Nanobody variants against malonate decarboxylase acyl carrier protein

The target, a bacterial malonate decarboxylase acyl carrier protein: METLRFRFDGRQALPAGEHHALVGVVASGNLEVLLERLPLDGAMEIHIVTAARGFGEIWQAVLGDFAARHPLRDLRISINDVGATPAVVSLRLSQALEALQESAP

The starting nanobody: EVQLVESGGGLVQAGGSLRLSCAASGFTVSDYYMYWYRQAPGKQRVVVASISEDGTINYSNSVKGRFTISRDNAKNTVYLQMNSLKPEDTAVYYCARVGRDYGRFAYHWGQGTQVTVSS

In silico complex, binder last:
Amino acid sequence: METLRFRFDGRQALPAGEHHALVGVVASGNLEVLLERLPLDGAMEIHIVTAARGFGEIWQAVLGDFAARHPLRDLRISINDVGATPAVVSLRLSQALEALQESAP
Amino acid sequence: EVQLVESGGGLVQAGGSLRLSCAASGFTVSDYYMYWYRQAPGKQRVVVASISEDGTINYSNSVKGRFTISRDNAKNTVYLQMNSLKPEDTAVYYCARVGRDYGRFAYHWGQGTQVTVSS
């Protein structure tokens, strides 16, 4: 297991919606993503626990790209990764953002 | 089983202080992100303070400088010291744990404690 932490400056407020969202699964080739609205002084923080060691630069690239497309403020992203590819990571992050923005009944 | 029991709420005059306690059982508080949330009448539940495994603390802007989160690992308890209370702080306060249960992210919540601040 490897733990990674990233921090990006945000520029855009999160759209209205739920205070957290949990998507994905902890299974081989997949990941679980938890999004939380938190007071982070305008930052996006990303915390990862991954089964795959030594991929820090790939994580930096994938998450840097995500942060450039979604420069969101006051968002914590927590990830449980079990060997997901960059495409699956990007998909799950997008799904989680959609879930966070859905209105609760 | 994981349990969180909040206590210390009550009625207090504006400008007063209260100390909330969150007694935890079934897990070690220093292994998890611990949160204080509050929910005012008719409002969504929002974070007011958090403390991470390594002791990193964050506060919402509305409570920064007035509230202090802490933990006592020997008592397995998280605290919220609330000073300079305002009527706007009136809410049910919830302790929450976020972390991995059986390899998955999970939230656990207490039942909440009522804080009422009169003017």
């Amino acid at each position: 297991m490897e733990t990674l932490r990233f921090r990006f400056d945000g520029r855009q407020a999160l759209p209205a919606g739920e205070h957290h969202a949990l998507v994905g699964v902890v299974a081989s080739g997949n990941l679980e993503v938890l999004l939380e609205r938190l007071p982070l002084d305008g930052a996006m923080e990303i915390h990862i626990v991954t089964a795959a060691r030594g991929f820090g630069e790939i994580w930096q690239a994938v998450l840097g790209d995500f942060a450039a497309r979604h420069p969101l403020r006051d968002l914590r992203i927590s990830i449980n990764d079990v060997g997901a590819t960059p495409a699956v990571v990007s998909l799950r992050l997008s799904q989680a953002l959609e879930a966070l923005q859905e209105s609760a009944p | 089983e994981v349990q969180l029991v909040e206590s210390g709420g009550g009625l207090v005059q504006a400008g007063g202080s209260l100390r909330l306690s969150c007694a935890a059982s079934g897990f070690t508080v220093s292994d998890y992100y611990m949160y204080w949330y509050r929910q005012a009448p008719g409002k969504q539940r929002v974070v007011v303070a958090s403390i991470s495994e390594d002791g990193t603390i964050n506060y919402s802007n509305s409570v920064k400088g007035r509230f202090t989160i802490s933990r006592d690992n020997a008592k397995n308890t998280v605290y919220l010291q609330m000073n300079s209370l305002k009527p706007e702080d009136t809410a049910v306060y919830y302790c929450a744990r976020v972390g991995r249960d059986y390899g998955r992210f999970a939230y656990h919540w207490g039942q909440g404690t009522q804080v009422t601040v009169s003017s």

The site lies mostly on the target's strands, where nonpolar Leu22, Leu34 and Val49 mix with polar and charged residues such as Arg5, Glu32, Glu36, Arg76 and Asn80. Loops contribute others, including Val26, Leu38 and Pro39. Residues are numbered sequentially along each chain, not by an antibody scheme.

All structures and binding outcomes here are computed predictions, with nothing measured experimentally. Each variant is made from, and compared with, the working design, meaning the best so far. At first that is the starting nanobody, which has no reliable placement on the target.

Q: What does Tyr59→Trp do in the binder's CDR2?

A: The variant ranks lower. It replaces a phenol with a bulkier indole, but neither version is placed reliably, so contacts cannot explain the drop.

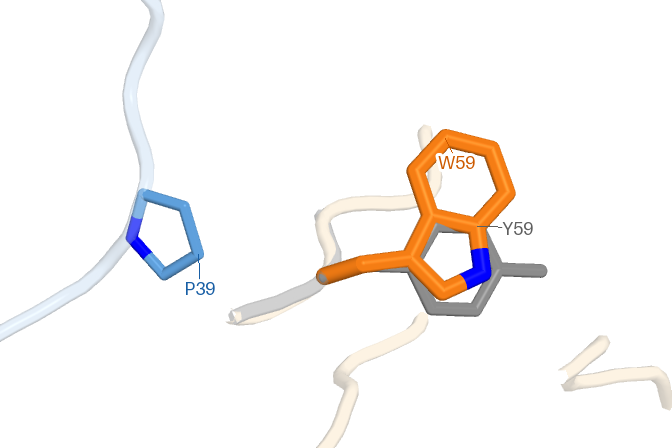
Tyr59→Trp near target Pro39, with the old binder laid onto the new pose, the old side chain gray, the new one orange and target residues blue. Each close-up shows one of several predicted models, with close polar atoms joined by dashes; the discussion ignores those that don't recur across predictions.

Q: How do Arg100→Ser and Phe105→Leu fare together in CDR3?

A: They make a poorer predicted binder. A positive charge and an aromatic ring go at once, and with the pose still uncertain, neither loss can be singled out.

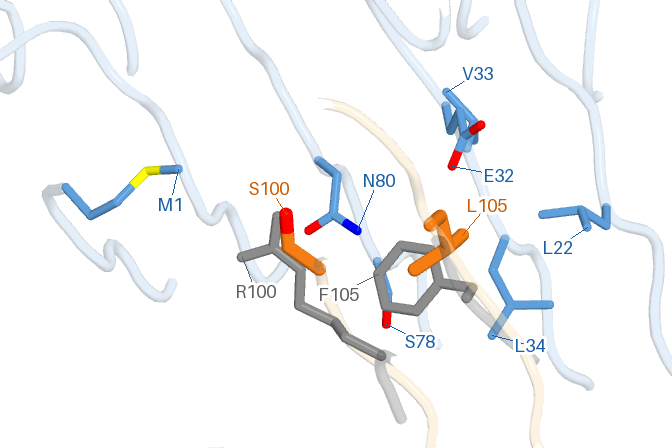
Arg100→Ser and Phe105→Leu, with target residues including Leu22, Glu32, Leu34 and Asn80.

Q: What about Phe105→His alone?

A: The modelled interaction gets weaker. Histidine is smaller and more polar, so this CDR3 position may prefer a more hydrophobic ring, though there is no dependable pose to check that against.

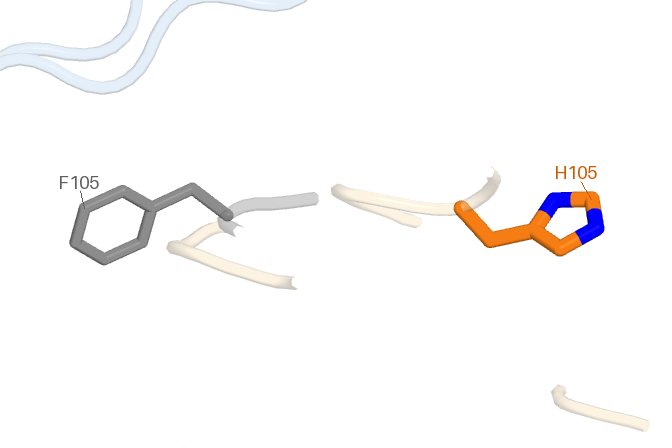
Phe105→His, with the old binder laid onto the new pose and no target residue near enough to draw.

Q: What follows from Glu53→Asp in CDR2?

A: This variant ranks higher and becomes the working design. The binder now has a credible pose, in which Asp53 just grazes target Arg5. The shorter side chain may hold its negative charge more suitably near that arginine, but so light a contact hardly explains the gain.

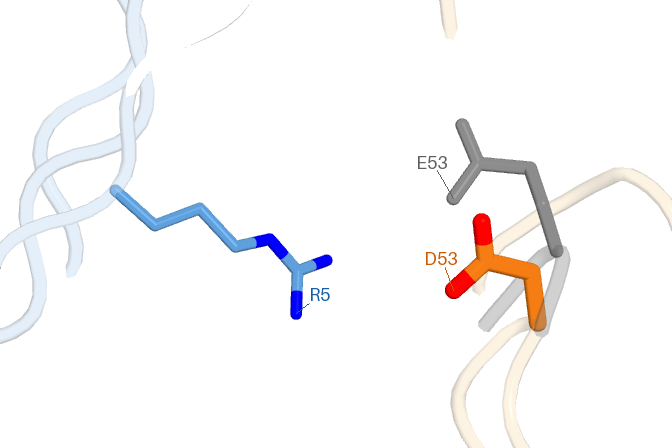
Glu53→Asp beside target Arg5.

Q: How does Arg104→Tyr in CDR3 compare?

A: It is a poorer predicted binder. Arg104 brushes target Val26, Glu32 and Asn80, whereas the tyrosine variant cannot be placed with confidence. A positive charge near Glu32 may matter more than the light contact suggests.

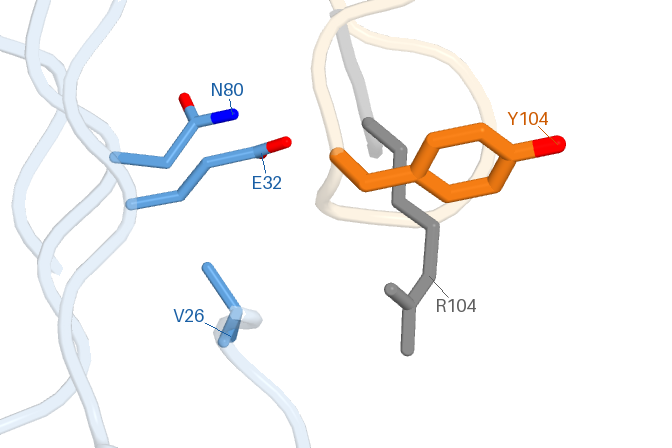
Arg104→Tyr with target Val26, Glu32 and Asn80.

Q: What happens with Tyr59→Leu in CDR2?

A: The ranking is essentially unchanged, and Tyr59 stays. Either side chain only skims target Pro39, which suggests that the ring and hydroxyl add little here.

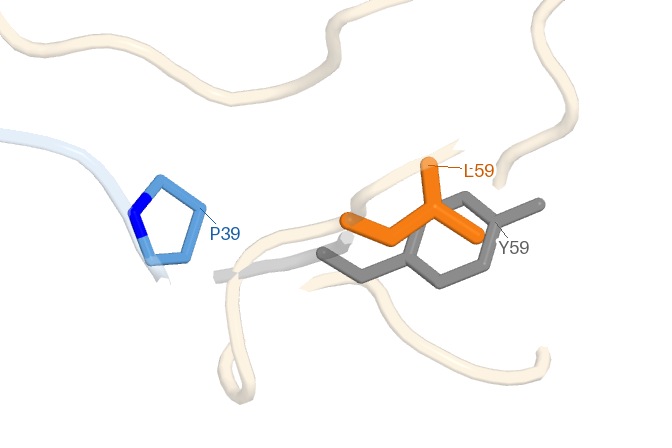
Tyr59→Leu beside target Pro39.

Q: And Arg104→Ile in CDR3?

A: The variant ranks lower. Arginine's light contacts with target Val26, Glu32 and Asn80 give way to an uncertain pose. Isoleucine and tyrosine differ in shape but are both uncharged, which supports a role for attraction to Glu32.

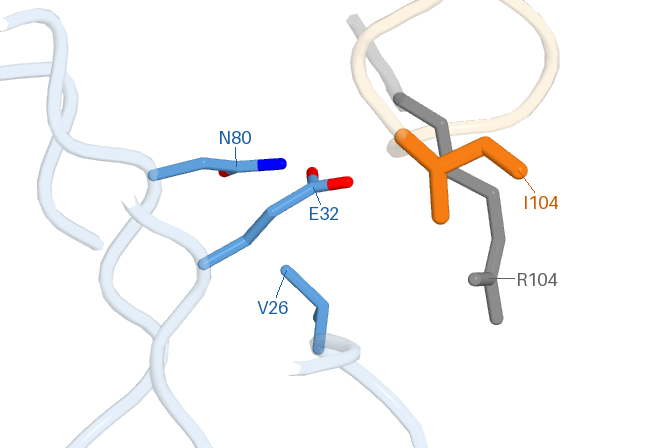
Arg104→Ile with target Val26, Glu32 and Asn80.

Q: What is the effect of Phe105→Gln in CDR3?

A: The modelled interaction gets much weaker. Phe105 nestles against target Leu22, Glu32, Leu34, Ser78, Ile79 and Asn80, and its backbone hydrogen-bonds to Glu32. With glutamine, no reliable pose remains. A flexible, polar amide probably cannot replace a broad ring against the leucines.

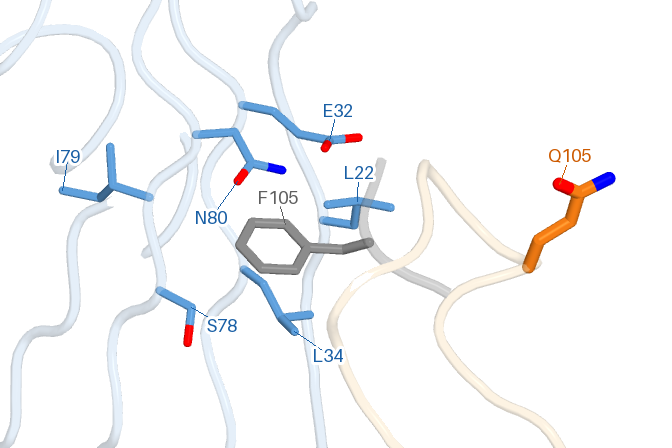
Phe105→Gln laid onto the earlier design's pose, with target residues including Leu22, Glu32 and Leu34.

Q: How does Phe105→Pro fare?

A: It ranks far lower, and the binder's placement becomes doubtful. Proline is too compact to cover the surface that phenylalanine does. It also restricts the backbone and lacks an amide hydrogen, which could disrupt the bond to target Glu32.

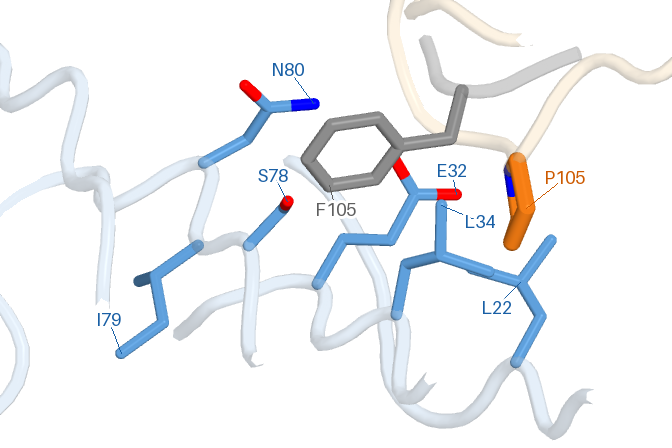
Phe105→Pro laid onto the earlier design's pose, with target residues including Glu32, Leu34 and Ile79.

Q: What does Arg100→Trp do in CDR3?

A: The result is a much poorer predicted binder. Arg100 lies against target Val49 and Asn80, hydrogen-bonding to Asn80 and the backbone of Ile79. The tryptophan variant has no trustworthy pose, perhaps because a rigid indole cannot reproduce arginine's reach and spread of hydrogen-bond donors.

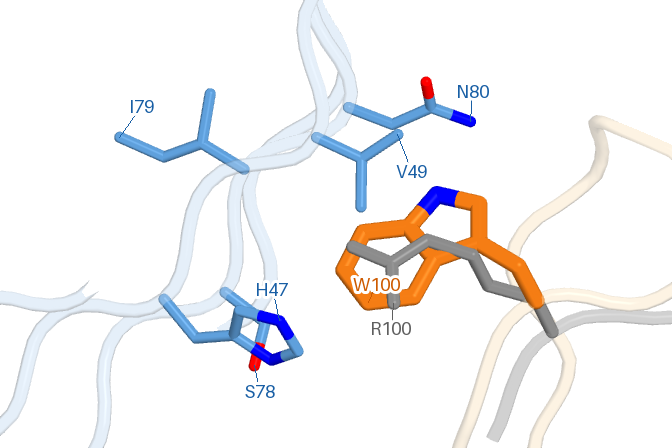
Arg100→Trp with target His47, Val49, Ser78, Ile79 and Asn80.

Q: What about Tyr35→Lys in CDR1?

A: Predicted binding weakens sharply. Tyr35 hydrogen-bonds to target Glu36 and Arg76 and rests on Leu38, while lysine leaves the pose unresolved. A hydroxyl can both donate and accept hydrogen bonds, which suits these oppositely charged partners. Lysine might suit Glu36, but would likely repel Arg76.

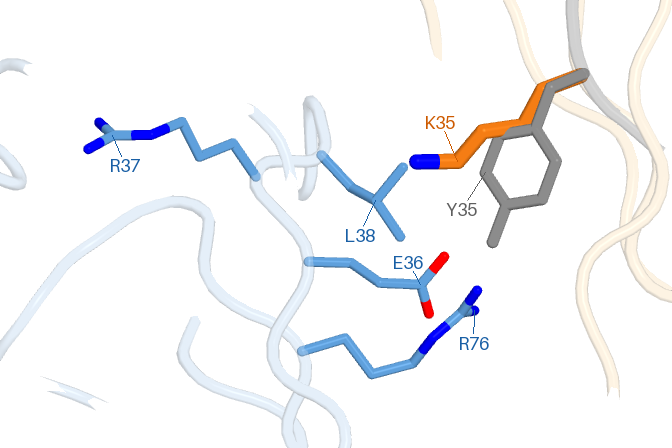
Tyr35→Lys laid onto the earlier design's pose, with target Glu36, Arg37, Leu38 and Arg76.

Q: What comes of pairing Ser52→Ile in CDR2 with Phe105→Tyr in CDR3?

A: The modelled interaction gets much stronger, and both changes enter the working design. Ser52 has no consistent target contact, whereas Ile52 lightly touches target Arg5, His47 and Arg76. Tyr105 keeps phenylalanine's packing and backbone bond to target Glu32, and adds a hydrogen bond to the backbone of Ile79, presumably through its hydroxyl. Elsewhere, binder Ser60 settles against target Pro39. The added bond is a plausible contributor, but neither change is tested alone, so the credit belongs to the pair.

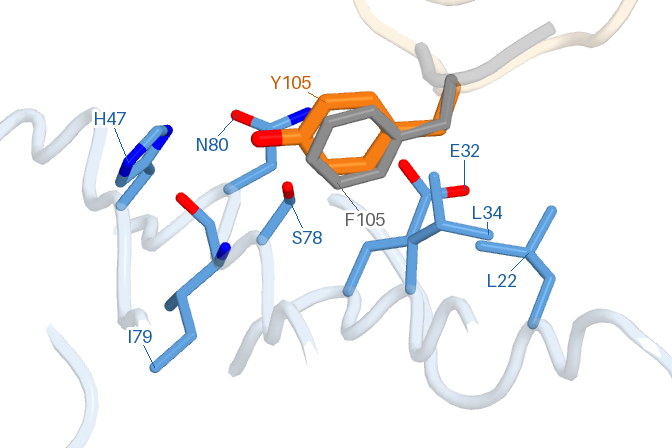
Phe105→Tyr with target residues including Leu22, Glu32, Leu34 and Ile79.

Q: How does Gly103→Tyr in CDR3 compare?

A: It ranks lower. Tyrosine retains glycine's backbone hydrogen bond to target Asn80 and adds packing against Val26, so the contacts do not explain the loss. The loop may favor a backbone shape that glycine adopts more easily.

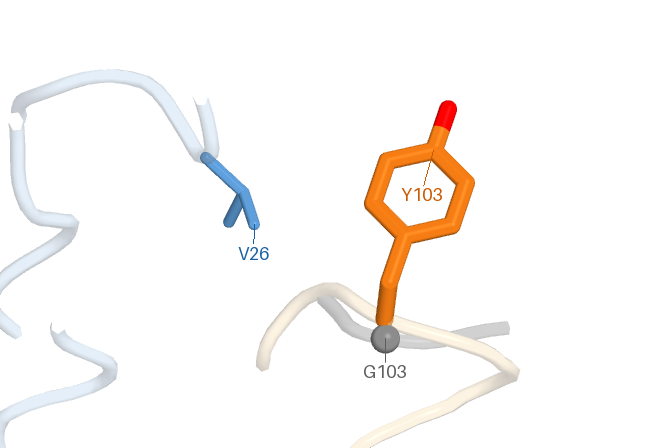
Gly103→Tyr beside target Val26.

Q: What happens when Tyr59→Leu in CDR2 accompanies Gly103→Pro in CDR3?

A: This is a far poorer predicted binder. Position 59 still grazes target Pro39. Pro103 only brushes target Val26 and Glu32, and the backbone bond to Asn80 disappears. Since Tyr59→Leu makes little difference in an earlier working design, the constrained proline is the likelier cause, though it is not tested alone.

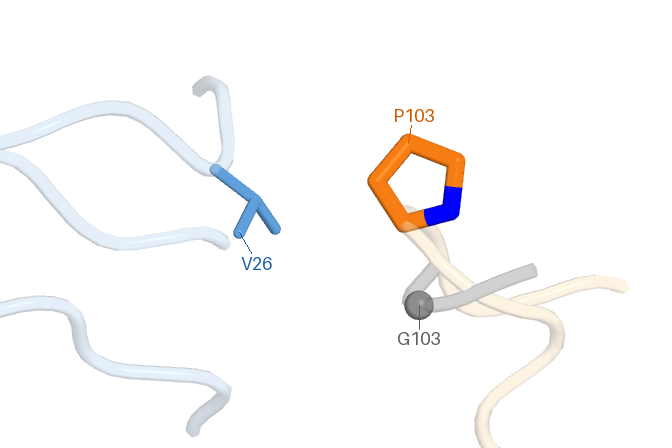
Gly103→Pro beside target Val26.

Q: What is the effect of Val98→Leu in CDR3?

A: It gives a better predicted binder and is carried forward. Valine scarcely reaches target Leu34 and Glu36, whereas leucine sits against Leu34. The extra carbon probably improves the nonpolar fit. Binder Tyr35 loses its packing against target Glu36, although their hydrogen bond remains.

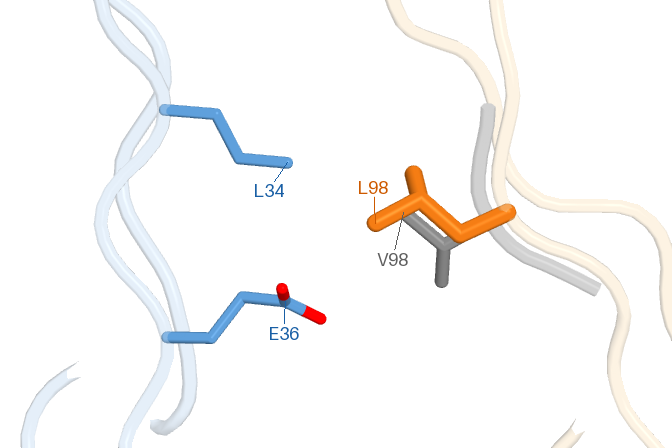
Val98→Leu with target Leu34 and Glu36.

Q: How do Tyr33→Trp in CDR1 and Tyr105→Trp in CDR3 fare together?

A: The variant ranks far lower. Trp33 lies against target His47 and Arg76 but lacks tyrosine's hydrogen bonds to Arg5 and His47. Trp105 keeps the backbone bond to target Glu32 and packing with Glu32, Leu34 and Ser78, but loses Leu22, Asn80 and Ile79, including the Ile79 hydrogen bond. Binder Ser60 and Arg100 also lose their packing against target Pro39 and Asn80, respectively. The larger rings may shift the binder, but their separate effects are unknown.

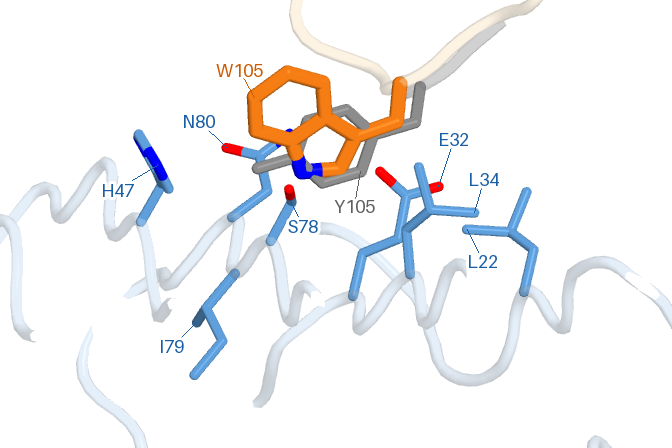
Tyr105→Trp with target residues including Leu22, Glu32, Leu34 and Ser78.

The best design overall carries Ser52→Ile, Glu53→Asp, Val98→Leu and Phe105→Tyr. It ranks far above the start, and its interface is predicted with moderate confidence.

Its sequence: EVQLVESGGGLVQAGGSLRLSCAASGFTVSDYYMYWYRQAPGKQRVVVASIIDDGTINYSNSVKGRFTISRDNAKNTVYLQMNSLKPEDTAVYYCARLGRDYGRYAYHWGQGTQVTVSS

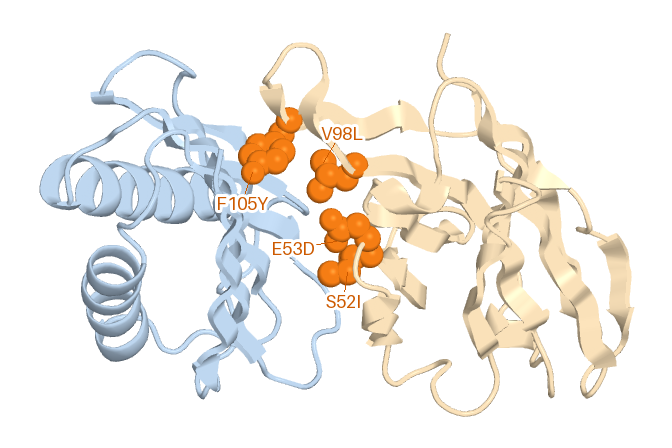
The whole final complex, with the target pale blue, the binder pale orange and side chains that differ from the start as orange spheres.

Against this target, the predictions favor a CDR3 that combines nonpolar packing with hydrogen bonds to the strands. Binder position 105 suits a six-membered aromatic ring against target Leu22 and Leu34, with tyrosine also bonding to Ile79. Leucine at 98 reaches target Leu34, while arginine at 100 and the backbone of glycine at 103 bond to Asn80. Arginine at 104 forms a salt bridge with target Glu32 in the final model.

Around this core, the favored design has tyrosines facing polar partners: binder Tyr33 bonds to target Arg5 and His47, Tyr35 to Glu36 and Arg76, Tyr37 to His19, and Tyr107 to Glu36. Binder Asp53 and Asp54, next to Ile52, form salt bridges with target Arg5. From the framework, Val47 and Ser60 meet target Pro39, and Lys64 pairs with Asp41. Positions 37, 47, 54, 60, 64 and 107 are never varied, so their roles rest on the modelled structure alone.

The predictions disfavor histidine, glutamine or proline at 105, tryptophan at 100, lysine at 35, uncharged replacements at 104 and giving up glycine at 103. Tryptophan also ranks lower at 59, and at 33 and 105 together, so added bulk is no substitute for well-placed hydrogen bonds and a close fit.